Q: What is the target, and where does the binder sit?

A: It is an L,D-TPase catalytic domain-containing protein from Bdellovibrionales bacterium RIFOXYC1_FULL_39_130, possibly just one domain. The binder, a nanobody, sits on a largely hydrophobic patch of helices and loops. All structures and binding outcomes here are computed, not measured.

Q: The target sequence is: MPELVEERSPNQKADLIFISKSTRQLFLMKNGEAFKEYRISLGLNPTGSKLYKGDFRTPEGLYTISAHEPNSDYHKALRISYPDKNDIKRANDLSKSPGGDIMIHGETNDPGILAKILEALGFENYEDISNDFIYRFNWTRGCIAVRNNEVEEIYNAVKDGTKIWIQP

The starting nanobody, numbered sequentially along its chain, is: QVQLQESGGGLVQAGGSLRLSCAASGRTDGLEVMAWFRQTPGKEREFVAAIWMGSGNTLYADSVKGRLTISRGNAKNTVSLQMNVLKPDDTAVYYCAAIYVDGDDVTRYWGQGTQVTVSS

Backbone model:
């Protein structure tokens, strides 16, 4: 786990995004040093790398930021280069689609499957659960979610082609 | 055909402890959450505790925080409920639940229940 150093300016750029799935952290890195960190939400199934569409897992490995999406249903988004050739082969060996559309994105008003799970547990109104509680959970289908102001910071700190390293 | 096998219920004196266990079988994938509920006669089944099987995140009813602990068991698709400092008000039938997710479909299955009786 990288140690956080102070950000040298409000517009500092990152040359690497480092994600630890086990600690649910995203770090903005420059020259081997972390200067920003964020708590993240992962796919509903947070253990193990994504193998195919619909497994609710977040990919593991080395990817790149392939696009900036300024107009997202989740505020803003950064597209990740999943699936790569190995991801496609692995899914095809299982006779499944690898999926796609894996992003770093902002908030939603309706976390979908998490809301249905909470309803099945007897919570009739998802909004009885505080926003801080929601960010304790992994609620995506495989994307990496942060708060709206946080995705704006990340969006502005990286460019397309920036490497992203997603570890267990 | 998902089936839930509960065990560990019984009679215990107030202040005592019990450990409930539940195993889910019949589906090989999609199990996301296991949970415990309880029901006293004349009342609706109430939530006690849940655990997300992948992450280990837990959720507890306010009435049981600090006394009851849900955890994943050693065997696959198992959950346990450690019940400490039991009170007569904890007397109920305890039901295991398993929540499966397949795409957008969320399906809950119930066990048959196990009686916990806490005497004064």
């Amino acid at each position: 786990m990288p140690e956080l150093v102070e950000e040298r300016s409000p517009n500092q750029k990152a040359d690497l995004i480092f994600i630890s799935k086990s600690t649910r952290q995203l770090f903005l890195m420059k020259n081997g040093e972390a200067f920003k960190e964020y708590r993240i939400s992962l796919g509903l199934n947070p253990t193990g790398s994504k193998l195919y569409k619909g497994d609710f897992r977040t990919p593991e490995g080395l990817y790149t930021i392939s696009a900036h999406e300024p107009n997202s249903d989740y505020h803003k988004a950064l597209r990740i280069s999943y699936p790569d050739k190995n991801d496609i082969k692995r899914a095809n060996d299982l006779s499944k689609s690898p999926g796609g559309d894996i992003m770093i994105h902002g908030e939603t008003n309706d976390p979908g499957i998490l809301a249905k799970i909470l309803e099945a547990l007897g919570f009739e109104n998802y909004e009885d659960i505080s926003n801080d509680f929601i960010y304790r959970f992994n609620w995506t289908r495989g994307c990496i979610a942060v708060r709206n102001n946080e995705v704006e910071e990340i969006y502005n700190a990286v460019k397309d082609g920036t490497k992203i390293w997603i570890q267990p | 055909q998902v089936q839930l096998q509960e065990s560990g219920g019984g009679l215990v004196q107030a202040g005592g402890s019990l450990r409930l266990s539940c195993a889910a079988s019949g589906r090989t994938d999609g199990l996301e959450v296991m949970a415990w509920f309880r029901q006293t006669p004349g009342k609706e089944r109430e939530f006690v505790a849940a655990i997300w099987m992948g992450s280990g995140n837990t959720l507890y009813a306010d009435s049981v925080k600090g006394r009851l602990t849900i955890s994943r068991g050693n065997a696959k698709n198992t959950v346990s409920l450690q019940m400490n400092v039991l009170k007569p008000d904890d007397t109920a039938v305890y039901y295991c639940a398993a929540i499966y997710v397949d795409g957008d479909d969320v399906t809950r299955y119930w066990g048959q229940g196990t009686q916990v009786t806490v005497s004064s």

What happens with Trp52Phe and Gly54Tyr together, both in CDR2?

A: Predicted binding is improved, and this mutant becomes the running best. Phe52 keeps the tryptophan's contacts with target Leu114, Ile117 and Phe137. Tyr54 rests against target Asn45 and Pro46, where glycine hardly reached. Binder Arg108 stops packing against target Ala120. This pair alone cannot show which substitution matters.

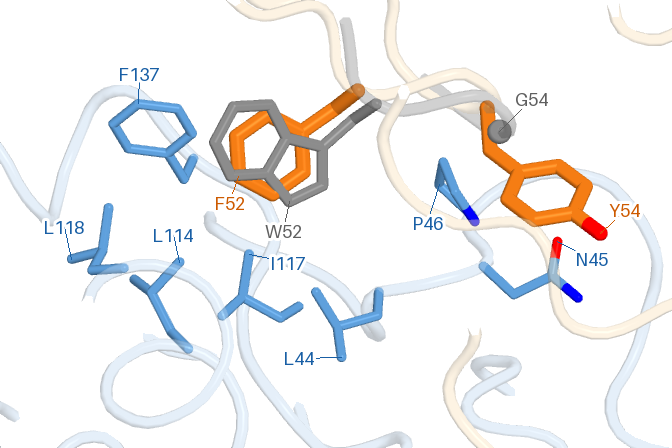
Trp52Phe and Gly54Tyr near target Asn45, Pro46, Leu114, Ile117 and Phe137, with old side chains gray, new ones orange and target residues blue. These views use one predicted model apiece and draw its polar contacts as dashes; the text follows the consensus of the predictions, so the two can differ.

Q: What about Phe52Ile with Ser55Ile, also in CDR2?

A: This mutant is a poorer predicted binder. The pose shifts: Ile52 leaves target Leu114 and Ile117 for Phe133 and Arg136, keeping Phe137, while Ile55 meets target Arg24 and Arg136. Binder Val33, Phe47 and Ala50 all lose target Leu121, suggesting a poorer hydrophobic fit.

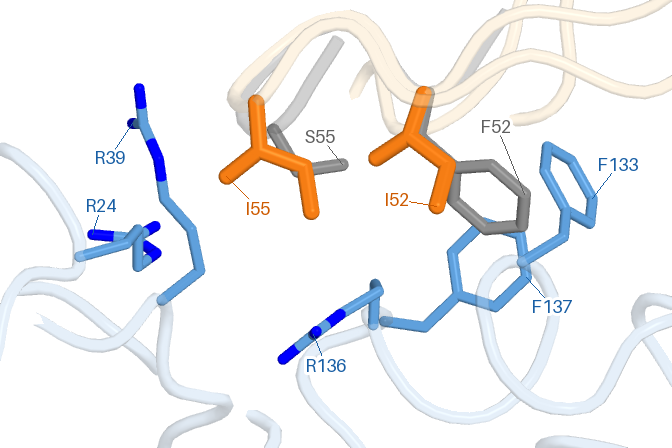
Phe52Ile and Ser55Ile near target Arg24, Phe133, Arg136 and Phe137, with the old binder laid onto the new pose.

Q: And reverting with Tyr54Gly?

A: Predicted binding is essentially unchanged. Packing against target Asn45 and Pro46 fades, while binder Gly103 gains a backbone hydrogen bond to target Arg141. Since this mutant carries only Trp52Phe, that substitution probably explains the earlier gain. The running best keeps Tyr54.

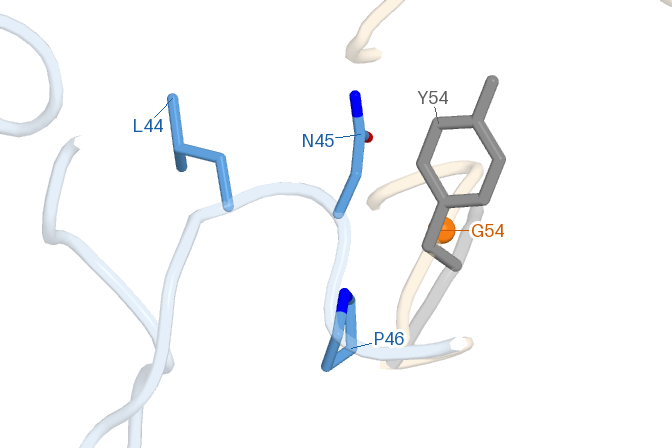
Tyr54Gly beside target Leu44, Asn45 and Pro46.

Q: How do Ala50Val and Leu59Ile fare together in CDR2?

A: The calculation disfavors them. Val50 still touches target Leu121, and Ile59 still touches target Phe133 and Phe137. Binder Val33 gains target Ile117, but framework Phe47 loses Leu121. Branching near the backbone may disturb the fit, though neither substitution can be singled out.

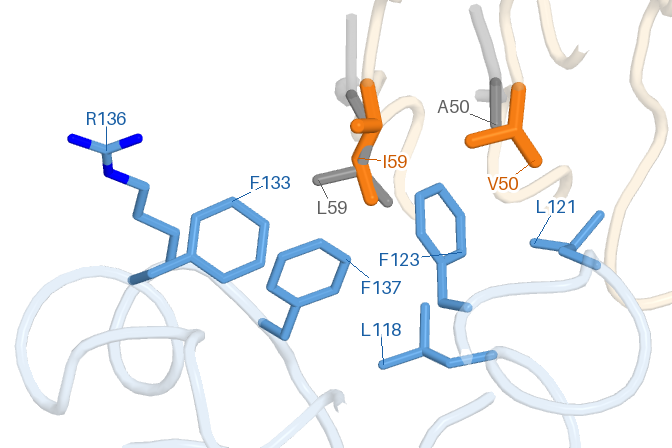
Ala50Val and Leu59Ile near target Leu121, Phe133 and Phe137.

Q: What does Glu32Phe do in CDR1?

A: It gives a better predicted binder, and Phe32 is carried forward. The glutamate only grazed target Leu44 and Asn45, whereas the ring lies against target Leu44, Phe56 and Ile117. That nonpolar surface presumably suits an aromatic group better than a charge.

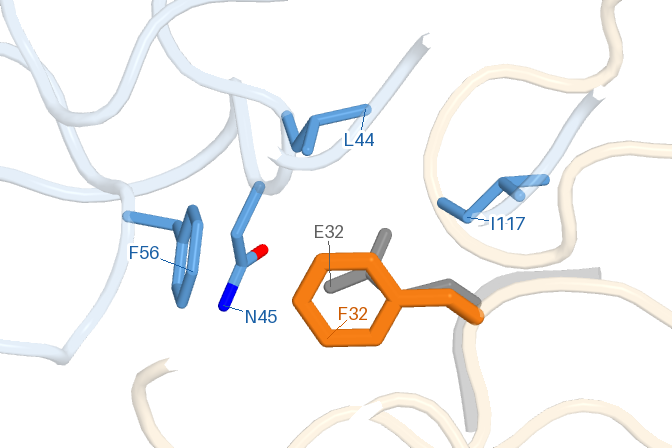
Glu32Phe among target Leu44, Asn45, Phe56 and Ile117.

Q: And Phe52Ile by itself?

A: Predicted binding is sharply reduced. In the running best, Phe52 touches target Leu44, Leu114, Ile117 and Phe137; isoleucine keeps only Phe137. Binder Phe32 also loses target Phe56, Phe47 loses target Leu121, and Thr58 loses its backbone hydrogen bond to target Arg136. The shorter side chain seems unable to span the pocket.

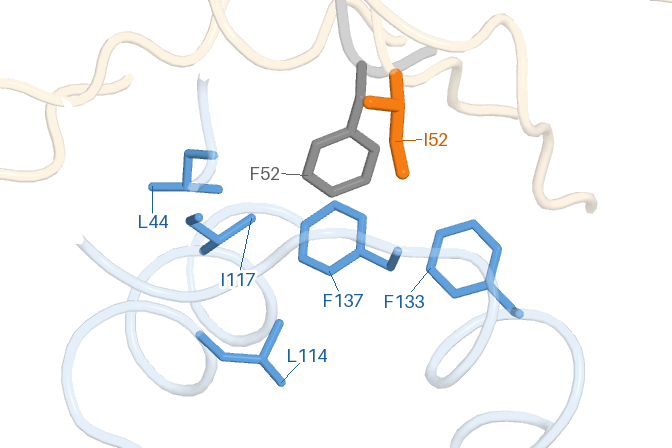
Phe52Ile near target Leu44, Leu114, Ile117 and Phe137.

Q: What about Phe52Ser?

A: It is strongly disfavored by the calculation. Small, polar serine likewise retains only target Phe137. Binder Phe32 loses target Phe56, and Val33 and Phe47 lose target Leu121. New contacts, binder Tyr54 with target Leu44 and Arg108 with target Ala120, apparently cannot replace the ring.

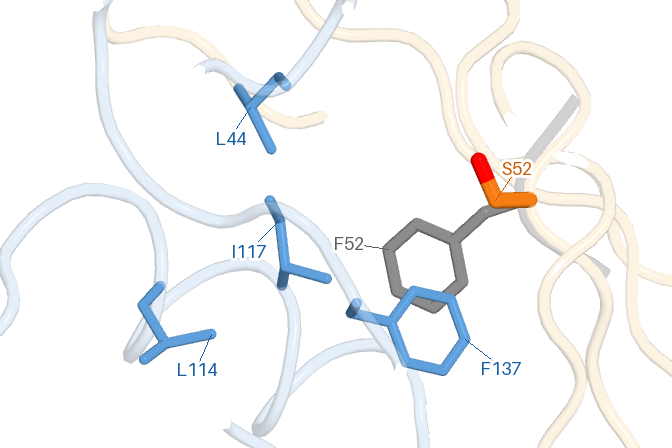
Phe52Ser near target Leu44, Leu114, Ile117 and Phe137.

Q: In CDR3, what comes of Asp104Glu?

A: Predicted binding stays about the same, so Asp104 remains. Both acids make a backbone hydrogen bond to target Lys116 and a salt bridge with target Arg141. The longer glutamate adds a salt bridge with Lys116, perhaps too exposed to water to contribute much.

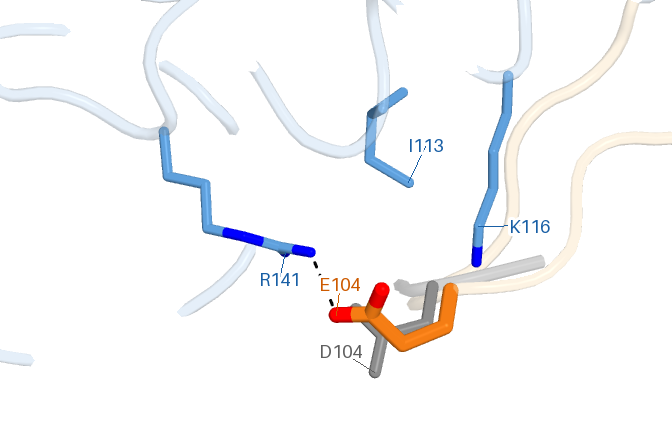
Asp104Glu near target Ile113, Lys116 and Arg141.

Q: How does Tyr54Ile compare?

A: It is a poorer predicted binder. Isoleucine touches target Asn45 as tyrosine does, but binder Phe32 loses target Ile117, while Arg108 regains target Ala120. Since glycine is tolerated here, lost bulk is an unlikely cause; branching next to the backbone may strain the loop.

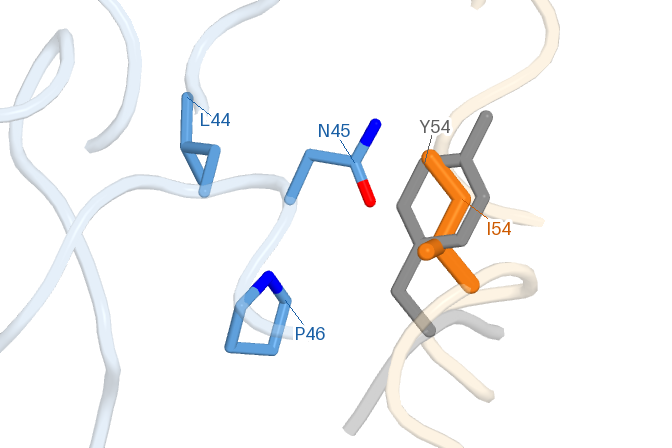
Tyr54Ile beside target Leu44, Asn45 and Pro46.

Q: And Ser55Asp?

A: The calculation favors it, and Asp55 joins the running best. Serine barely reached target Pro46 and Asn138; aspartate nestles against the proline and hydrogen-bonds to the asparagine. Binder Val33 also gains target Ile117. A carboxylate is a good acceptor for an amide's hydrogen, which plausibly secures this edge.

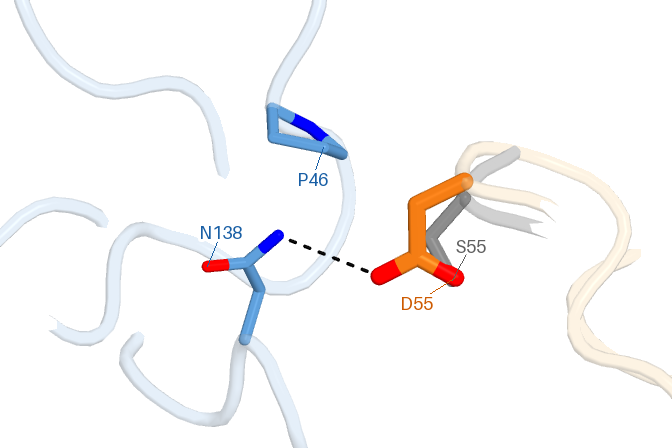
Ser55Asp beside target Pro46 and Asn138.

Q: What happens with Phe52Leu?

A: Predicted binding is greatly reduced. Leucine keeps target Phe137 but loses Leu44, Leu114 and Ile117. Binder Val33 and Ile99 also lose target Ile117, and Asp55 loses its bond to target Asn138. Hydrophobicity alone seems insufficient without a ring's reach and flat shape.

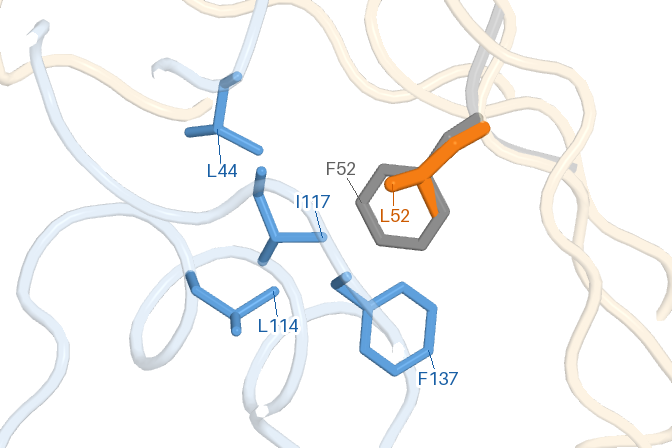
Phe52Leu near target Leu44, Leu114, Ile117 and Phe137.

Q: What about Thr58Ile in CDR2?

A: The calculation shows no clear preference, and Thr58 stays. Its backbone hydrogen bond to target Arg136 gives way to a glancing contact in the mutant, so that bond appears dispensable.

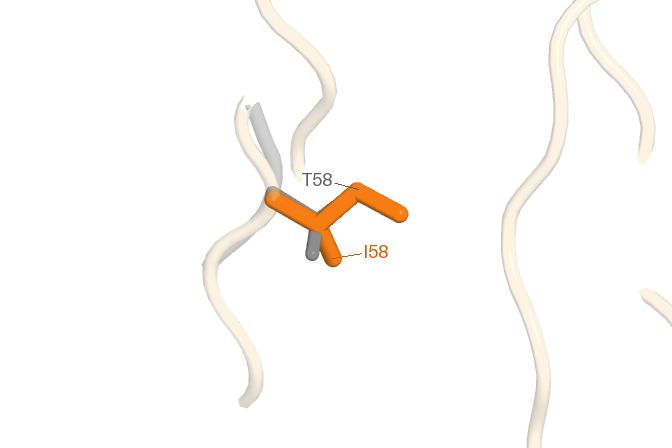
Thr58Ile, with no target residue close enough to be drawn.

Q: And Asp55Pro in CDR2 with Gly103Arg in CDR3?

A: This mutant is a much poorer predicted binder. Proline gives up the packing against target Pro46 and the hydrogen bond to Asn138. Arg103 brings a positive charge near target Lys96, where glycine only skimmed Phe56, Ile113 and Arg141. Binder Phe32 and Val33 both lose target Ile117, and Tyr54 slides from target Asn45 to Pro46. The lost bond, charge repulsion or both could be responsible.

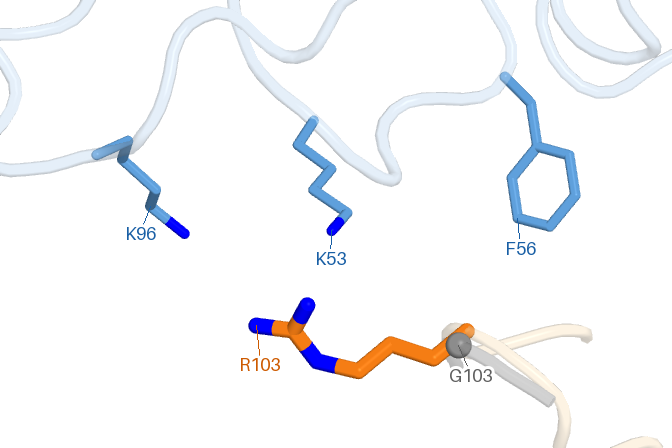
Gly103Arg near target Lys53, Phe56 and Lys96.

Q: What does Tyr54Leu do?

A: It leaves predicted binding about unchanged, and Tyr54 is retained. Leucine takes over the contact with target Asn45. It branches farther from the backbone than isoleucine, which fits the idea that this position needs no ring but is sensitive to shape.

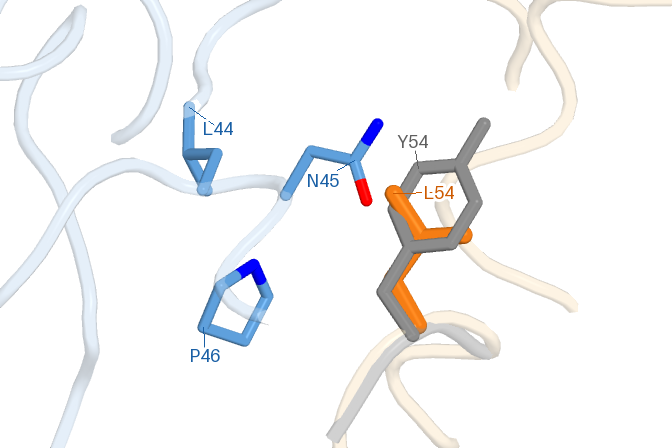
Tyr54Leu beside target Leu44, Asn45 and Pro46.

Q: And Ala35Trp in CDR1?

A: The calculation disfavors it. Tryptophan reaches target Leu121, which alanine scarcely touched, but binder Val33 and framework Phe37 lose that residue, and Val33 also loses target Ile117. The bulky ring probably crowds out its neighbors.

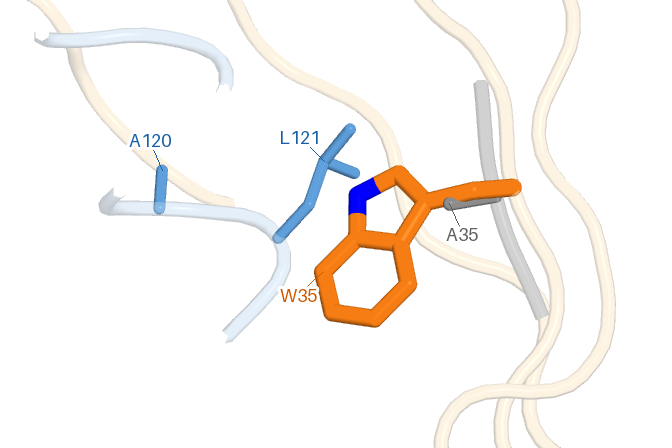
Ala35Trp beside target Ala120 and Leu121.

Q: Which design is best overall?

A: The one carrying Glu32Phe, Trp52Phe, Gly54Tyr and Ser55Asp. It is a far better predicted binder than the start, with a confidently modelled interface.

Its sequence is: QVQLQESGGGLVQAGGSLRLSCAASGRTDGLFVMAWFRQTPGKEREFVAAIFMYDGNTLYADSVKGRLTISRGNAKNTVSLQMNVLKPDDTAVYYCAAIYVDGDDVTRYWGQGTQVTVSS

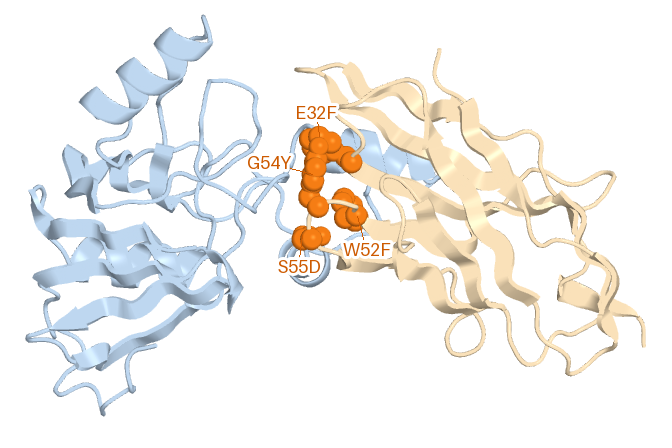
The whole final complex, with the target pale blue, the binder pale orange and the side chains that differ from the start as orange spheres.

Q: What does this target want from a binder?

A: The predictions favor close hydrophobic packing with polar contacts around it. Binder position 52 does best with phenylalanine, spanning target Leu44, Leu114, Ile117 and Phe137, and a second phenylalanine at 32 covers target Leu44, Phe56 and Ile117. Binder Val33, Phe37, Phe47, Ala50 and Ile99 surround target Leu121, while Leu59, Val101 and Val106 extend the packing.

At the edges, the calculation favors aspartate at binder position 55, facing target Asn138, and accepts either acid at 104, facing target Arg141. Position 54 tolerates tyrosine, leucine or glycine, and 58 threonine or isoleucine.

The predictions argue against isoleucine, leucine or serine at 52, isoleucine at 54 and tryptophan at 35. They also disfavor Val50 with Ile59, and Pro55 with Arg103, though only as pairs. Extra contact is not enough in itself: the favored side chains fit while leaving the packing around target Ile117 and Leu121 in place.